# Designing an antibody Fv against an acyl carrier protein

Our starting design is an antibody Fv that sits across the N-terminal stretch and neighboring helices of its target, the Act minimal PKS acyl carrier protein from Actinomycetes. Every structure and binding effect here is computed, not measured.

Target sequence: MITLTITDFGRIVESCVGTGNVAALDTAALDTEFADLGIDSLAVYEIVTRLQDELGVRISDDEIERLTTPRALIAFVNEGLAADV

Starting design: VH: QVQLQESGPGLVEPSGTLSLTCAVSGGSIESGDVFTWVRQTPGTGLEWIGEILSDGKTAYNPSLKSRVTISVDKSKNQFSLKLSSVIAADTAAYYCARAYQLDPEELYWGQGTLVTVSS VL: DIQMTQSPSSLSASVGDRVSITCRASQNIPGFLNWYQQKPGKAPKLLINAASSLLSGVPSRVSGSGSGTDFTLTISSLQSEDFATYYCQQYKRNPLTFGQGTKVEIK

Computed backbone of the complex, before any changes:
Amino acid sequence: MITLTITDFGRIVESCVGTGNVAALDTAALDTEFADLGIDSLAVYEIVTRLQDELGVRISDDEIERLTTPRALIAFVNEGLAADV
Amino acid sequence: QVQLQESGPGLVEPSGTLSLTCAVSGGSIESGDVFTWVRQTPGTGLEWIGEILSDGKTAYNPSLKSRVTISVDKSKNQFSLKLSSVIAADTAAYYCARAYQLDPEELYWGQGTLVTVSS
Amino acid sequence: DIQMTQSPSSLSASVGDRVSITCRASQNIPGFLNWYQQKPGKAPKLLINAASSLLSGVPSRVSGSGSGTDFTLTISSLQSEDFATYYCQQYKRNPLTFGQGTKVEIK
Repeated sequence: MITLTITDFGRIVESCVGTGNVAALDTAALDTEFADLGIDSLAVYEIVTRLQDELGVRISDDEIERLTTPRALIAFVNEGLAADV
Repeated sequence: QVQLQESGPGLVEPSGTLSLTCAVSGGSIESGDVFTWVRQTPGTGLEWIGEILSDGKTAYNPSLKSRVTISVDKSKNQFSLKLSSVIAADTAAYYCARAYQLDPEELYWGQGTLVTVSS
Repeated sequence: DIQMTQSPSSLSASVGDRVSITCRASQNIPGFLNWYQQKPGKAPKLLINAASSLLSGVPSRVSGSGSGTDFTLTISSLQSEDFATYYCQQYKRNPLTFGQGTKVEIK
């Protein structure tokens, strides 16, 4: 199955918040909460909207509130992509 | 560090079953790993066969779905490919690969193994 | 299925040449595109992930660009180790699909 990587996620984040407005997202950032990365709740909703648009996945409001790190959000997306067989 | 090696019979009779194992060394099978089979012929190029996650969830190429099974054995640090009812067009180099979902730098390929379908 | 079409199928070039390989997807794949290099008898090697992101150890003369349906791999000054076959591969949607390949040969 297709996998969303931290590099893919970083590309999408940049498109939502602009180049240079948050630290570069690499594997070290995977377990840092979005707020500590400078990504507020509005930005998270915009990022999720872009993920849904680009990947055709669905992420509920409840899930958005629980998925507070890049790892958690990416893993949730990748699980959804794997289930679409 | 991490190394993958395909093994299995190099010759399979028509209508038989192609069976390959990919042994993973230098690291264990972990959550977030994606295990993939790809094949290649001079005529058709590279073709994704399918994948399996460490929890056993699979996705297969629809063109092969009725004939393909991919499985993982965490205790042996191995994953496998079975392709049933083989025909001459299934003659190819078969590659296994291991990817980590979150980091594209963590992508490892086997050396590949040629499987010939011939009587 | 998303079909990936590479152009050209082969090219002849000399060391120092600038070469470009194009890849077109039959459907929109935003930036979900990989580029691989393959030498005879070897497995493919991932060069570029997410259309433009170089993997570690890939020389800076290699670059990727494009989004949506049209993508380009460029080698700005070809070196002897760059003679190989190059493949694009989409990962937007299953089944994962590859371009047919572009063989870069010494002139």

Numbering runs sequentially along each chain. In CDR-H3, heavy L102 pairs its backbone with target I6 and rests against target L30, R71 and I74. The light chain covers target D8, E54 and L55, and both chains reach target M1. We compare each variant with the incumbent, the best design so far.

## 1. Light N49->I

Light N49, a framework residue, hydrogen-bonds to target T5. The substitution is predicted to boost binding and becomes the incumbent. Isoleucine leans on target T7 instead, perhaps favored by that threonine's methyl group. Elsewhere, light F32 picks up target I2, while heavy Y100 and L102 release target R71.

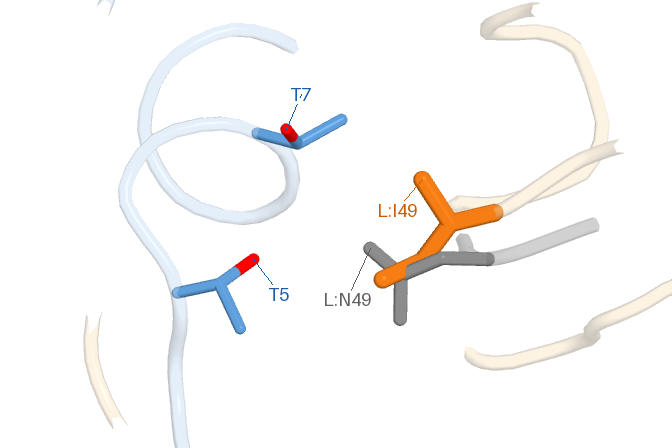
Light N49->I beside target T5 and T7, with the old side chain gray, the new one orange and target residues blue. The close-ups each come from a single predicted structure, whose polar contacts are dashed; the discussion ignores those that don't recur across predictions.

## 2. Light P30->Y

In CDR-L1, light P30 lies against target E54. Tyrosine is expected to enhance affinity, so we keep it. Its partner is still E54, and the broader ring may simply cover more of that side chain.

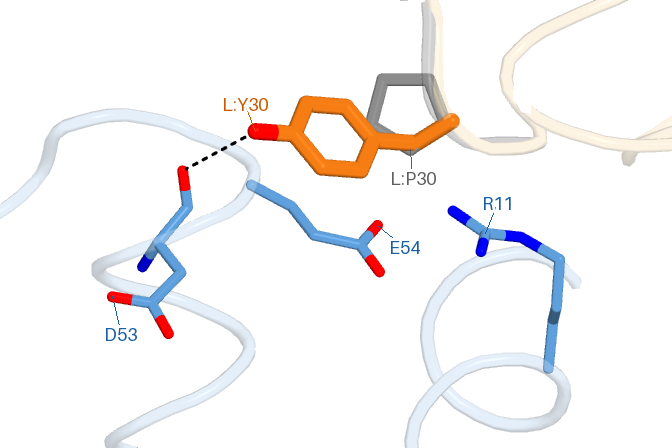
Light P30->Y near target R11, D53 and E54.

## 3. Heavy L102->I + light F32->Y + light K92->L

Heavy L102 holds its backbone pairing with target I6. Light F32 touches target I2, D8 and L55, and light K92 bonds to the backbone of target E54.

Together, the substitutions are predicted to boost binding, and all carry forward. Heavy I102 keeps the pairing and nestles against target L30, R71 and I74. Light Y32 adds hydrogen bonds to target R11 and E54, while light L92 gives up its bond and only grazes the surface. Better packing and the new hydroxyl could both help, but we cannot separate them.

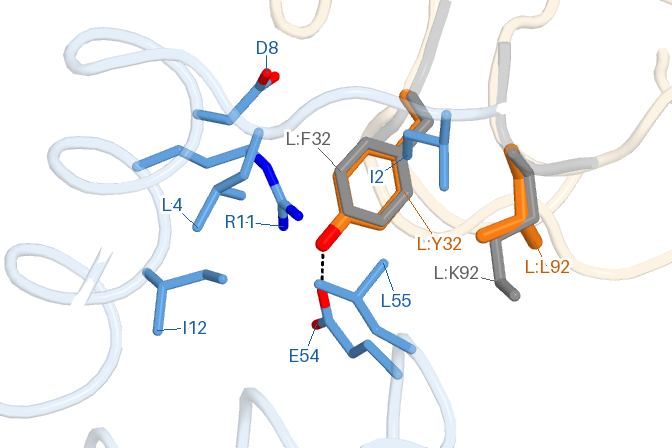
Light F32->Y + K92->L among target I2, D8, R11, E54 and L55.

## 4. Light I49->N

Light I49 currently rests on target T7. Restoring asparagine is expected to reduce affinity, and isoleucine stays. The hydrogen bond to target T5 returns, but the T7 contact goes. In both backgrounds, then, nonpolar contact seems worth more than a bond that water could also supply.

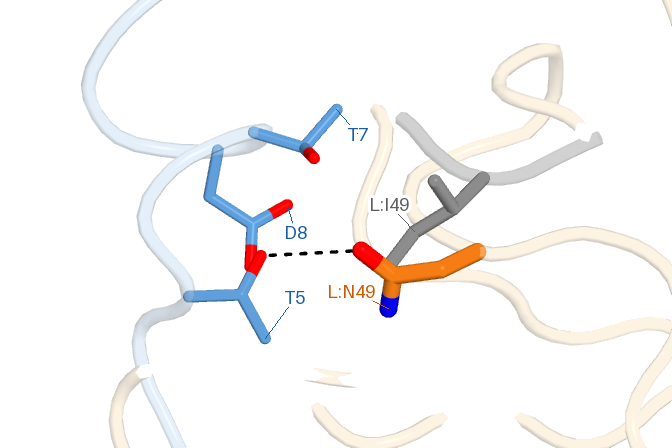
Light I49->N with target T5, T7 and D8.

## 5. Light L96->A

Light L96, in CDR-L3, has no persistent target contact in the incumbent. Predicted binding is essentially unchanged, so leucine remains. Alanine makes no lasting contact either, which probably explains the indifference.

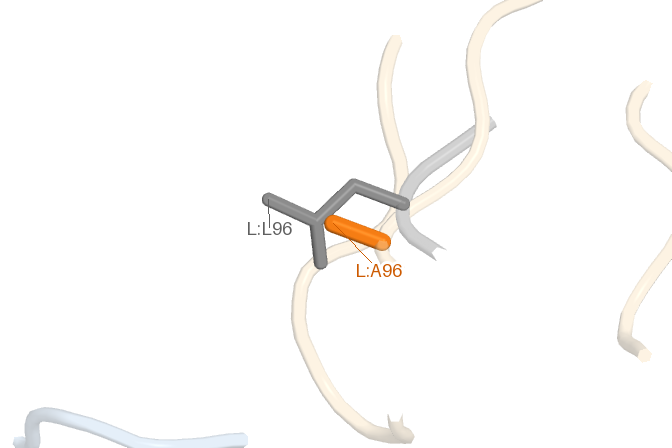
Light L96->A, with no target residue close enough to draw.

## 6. Heavy Q101->E

Heavy Q101 sits against target T3. With glutamate, expected affinity holds level, and the incumbent stands. The similarly shaped side chain keeps T3 and reaches target N78, but its charge finds no complementary partner.

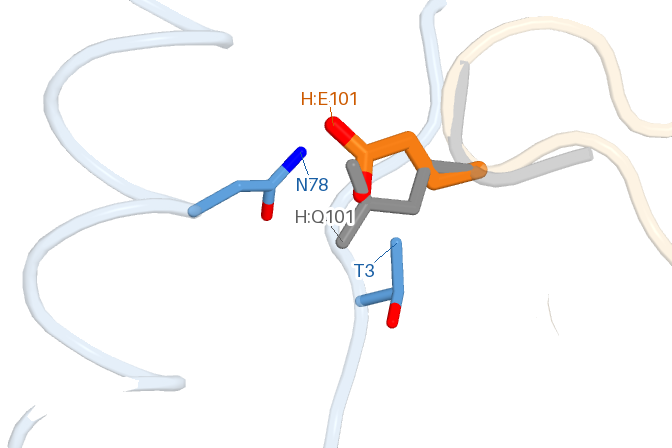
Heavy Q101->E beside target T3 and N78.

## 7. Heavy I102->V + heavy D103->S + light Y30->R

Heavy I102 binds the backbone of target I6 and meets target L30, R71 and I74. Heavy D103 touches target T27, and light Y30 touches target E54.

This combination is predicted to diminish binding sharply, and we discard it. No reliable pose emerges, so we have no new contacts to read. Shorter CDR-H3 side chains or the lost ring could be responsible.

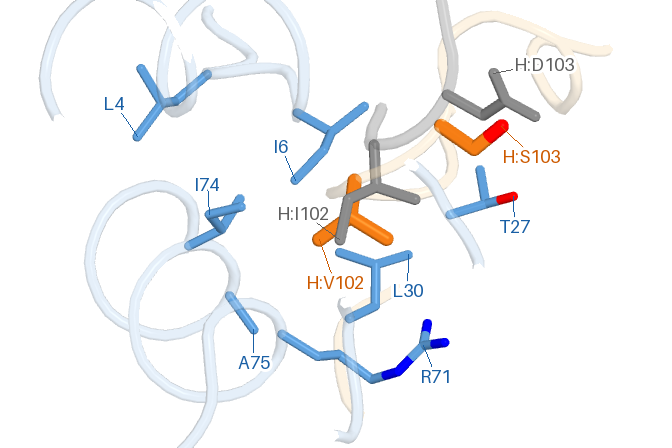
Heavy I102->V + D103->S with target I6, T27, L30, R71 and I74.

## 8. Heavy L53->Q + light Y30->L + light G31->D

Heavy L53 brushes target M1 and A82, light Y30 covers target E54, and light G31 just reaches target R11. The variant is expected to reduce affinity greatly and is dropped.

Yet light D31 forms a salt bridge with target R11, light L30 retains target E54, and heavy Q53 still skims target A82. These contacts do not explain the loss. Removing the ring or the flexible glycine may cost more than the salt bridge repays.

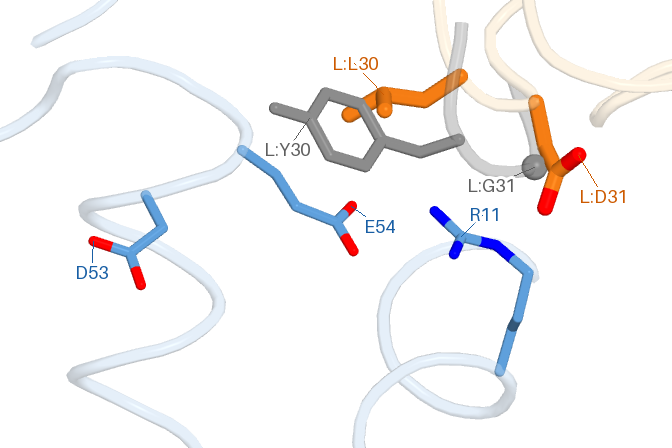
Light Y30->L + G31->D near target R11, D53 and E54.

## 9. Light Y32->W

Light Y32 touches target I2, D8, E54 and L55 and hydrogen-bonds to R11 and E54. Tryptophan leaves predicted binding about where it was, so we retain tyrosine. The larger ring trades target I2 for L4 and keeps the E54 bond, though not the R11 bond. Apparently either aromatic serves.

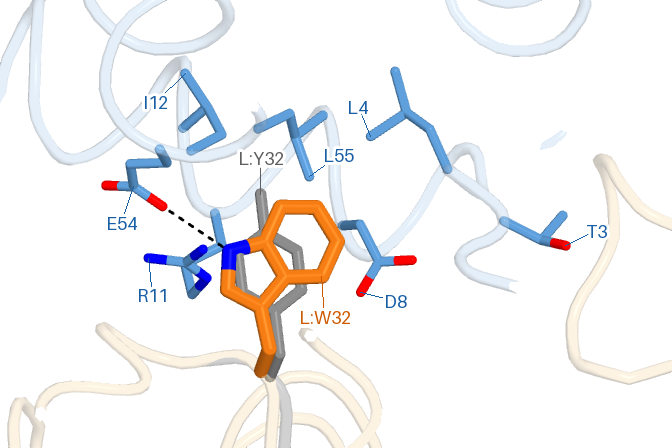
Light Y32->W among target L4, D8, R11, E54 and L55.

## 10. Light A50->S

In CDR-L2, light A50 abuts target T7 and R11. We see no real change in expected affinity, and alanine stays. Serine hydrogen-bonds to target D8 and R11, but the T7 contact goes and light Y32 loses its R11 bond. Gains and losses may cancel.

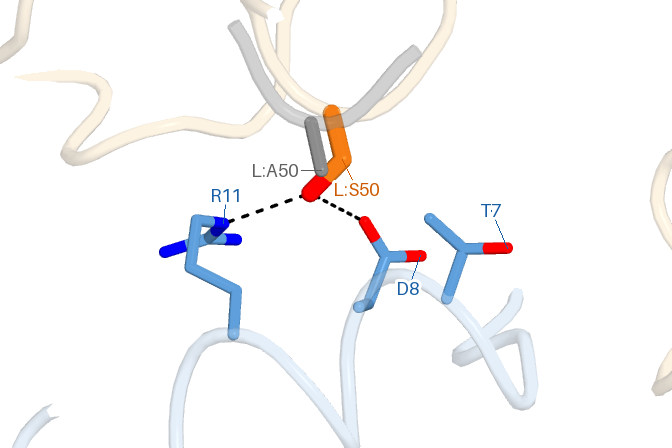
Light A50->S facing target T7, D8 and R11.

## 11. Heavy P104->T

Heavy P104 lies on target T5. The substitution is predicted to be roughly neutral and is not adopted. Threonine only skims T5, and heavy I102 slips off target R71, suggesting that neither contact is decisive.

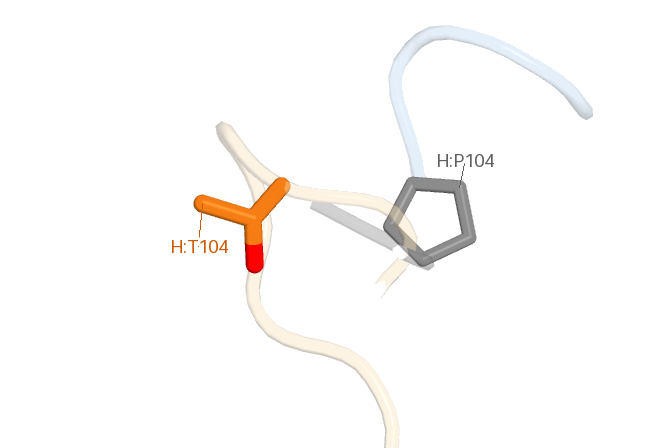
Heavy P104->T, with the earlier binder superimposed on the new pose and no target residue near enough to draw.

## 12. Heavy D103->V + light Y30->V + light A50->L

Heavy D103 meets target T27, light Y30 meets target E54, and light A50 meets target T7 and R11. A steep reduction in affinity is expected, leaving the incumbent in place. The model finds no trustworthy pose. Leucine might crowd a space suited to alanine or serine, but either valine could also be at fault.

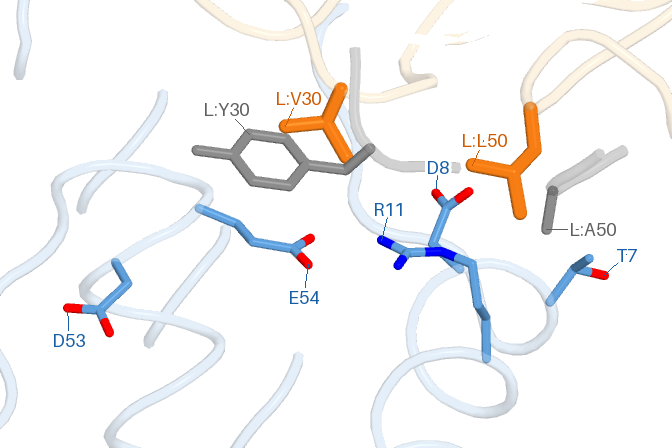
Light A50->L + Y30->V with target T7, D8, R11 and E54.

## 13. Heavy S54->G + heavy T58->A + heavy Q101->S

Heavy S54 has no lasting target contact, heavy T58 grazes target V85, and heavy Q101 rests on target T3. This set is predicted to boost binding and becomes the incumbent.

The CDR-H2 positions remain peripheral, and heavy S101 only brushes target T5. Heavy Y100, however, now lies against target T3 and hydrogen-bonds to target N78 and the L4 backbone, while heavy I102 leaves target R71. A smaller neighbor may let the tyrosine settle in, though no variant isolates this.

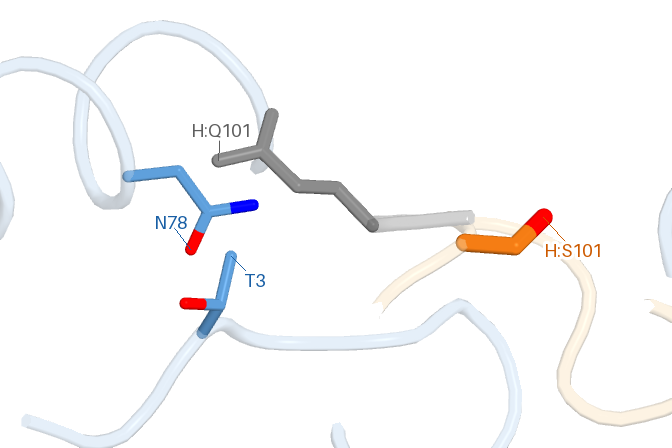
Heavy Q101->S beside target T3 and N78.

## 14. Heavy Y100->T + heavy S101->T + light Y91->V

Heavy Y100 spans target T3 to T5 and bonds to L4 and N78, with heavy S101 just touching T5. Light Y91 contacts target I2 and hydrogen-bonds to target D8.

The variant is predicted to diminish binding severely and is set aside. The pose shifts: heavy T100 scarcely reaches target I2, heavy T101 moves to target A75, N78 and E79, and light V91 meets target T3. Heavy I102 loses its backbone pairing with target I6. The tyrosines plausibly help hold the original alignment.

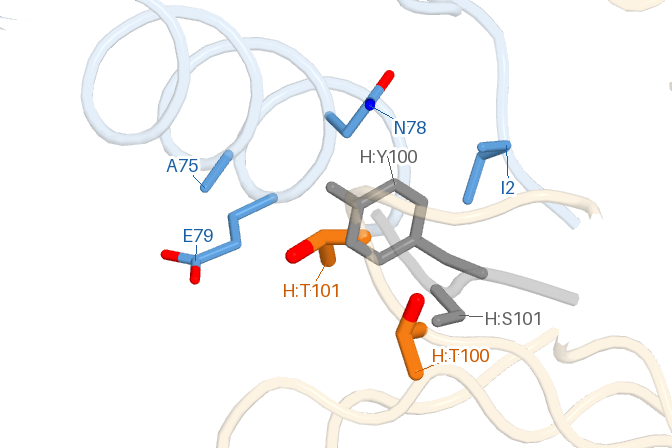
Heavy Y100->T + S101->T near target I2, A75, N78 and E79, with the earlier binder superimposed on the new pose.

## 15. Heavy L53->Y

Heavy L53 makes glancing contact with target A82. Expected affinity hardly moves, and we keep leucine. Tyrosine sits more fully against A82, but this edge of the interface seems to offer little.

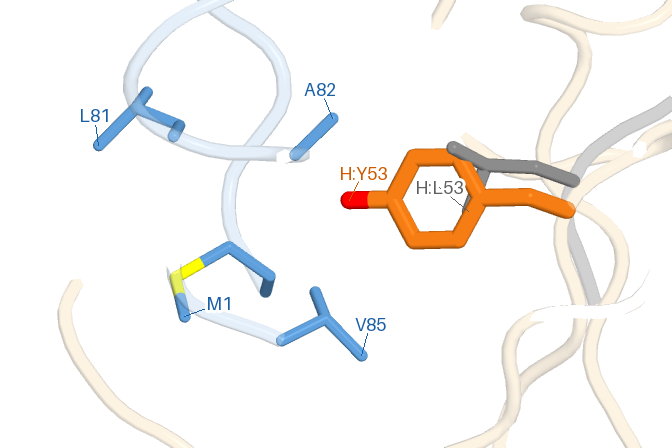
Heavy L53->Y near target M1, L81, A82 and V85.

## 16. Light Y32->L

Light Y32 lies among target I2, D8, E54 and L55, bonding to R11 and E54. Leucine is expected to reduce affinity drastically, so tyrosine stays. No dependable pose remains. Since phenylalanine, tyrosine and tryptophan all support the complex, the missing aromatic ring is the likely cause.

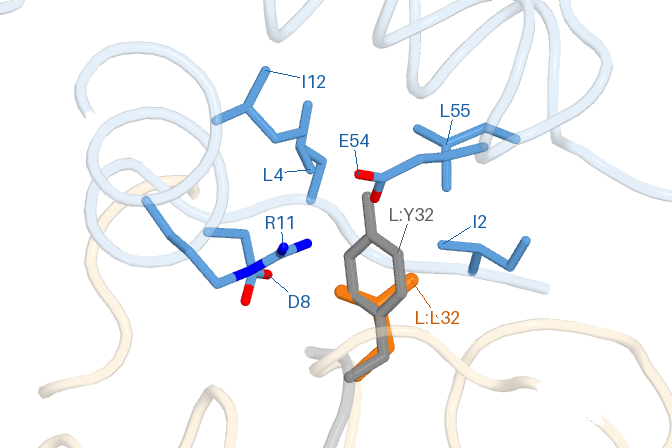
Light Y32->L among target I2, D8, R11, E54 and L55.

## What this target wants

The best design is variant 13, with a confidently modelled interface and far stronger predicted binding than the start. It carries heavy S54->G + T58->A + Q101->S + L102->I and light P30->Y + F32->Y + N49->I + K92->L.

Final design: VH: QVQLQESGPGLVEPSGTLSLTCAVSGGSIESGDVFTWVRQTPGTGLEWIGEILGDGKAAYNPSLKSRVTISVDKSKNQFSLKLSSVIAADTAAYYCARAYSIDPEELYWGQGTLVTVSS VL: DIQMTQSPSSLSASVGDRVSITCRASQNIYGYLNWYQQKPGKAPKLLIIAASSLLSGVPSRVSGSGSGTDFTLTISSLQSEDFATYYCQQYLRNPLTFGQGTKVEIK

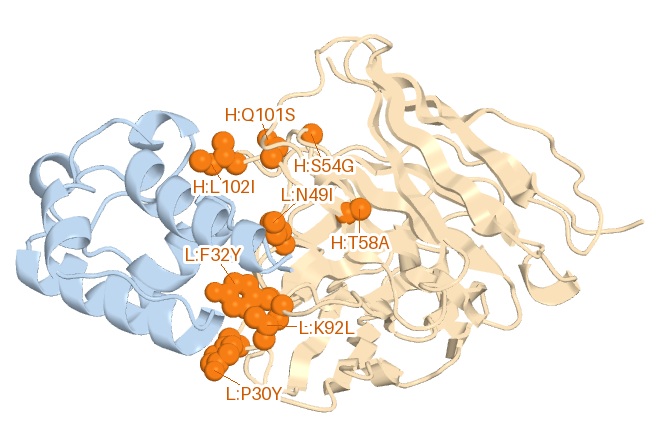
The final complex, with the target pale blue, the binder pale orange and side chains that differ from the start as orange spheres.

The predictions favor an aromatic at light 32, over target D8, E54 and L55, with tyrosine or tryptophan serving similarly. They favor isoleucine over asparagine at light 49, against target T7, and tyrosine over proline at light 30, against target E54. Small side chains suit light 50.

With evidence only from combined substitutions, they also favor heavy I102 against target L30 and I74, its backbone paired with I6; heavy Y100 along target T3 to T5, beside a small residue at heavy 101; and light Y91 bonded to target D8.

Avoid leucine at light 32, and be wary of replacing the other interface tyrosines or heavy D103, since every such combination is predicted to bind far more weakly. An added hydrogen bond or salt bridge is no guarantee of improvement. Here the predictions mainly reward well-placed rings and nonpolar packing.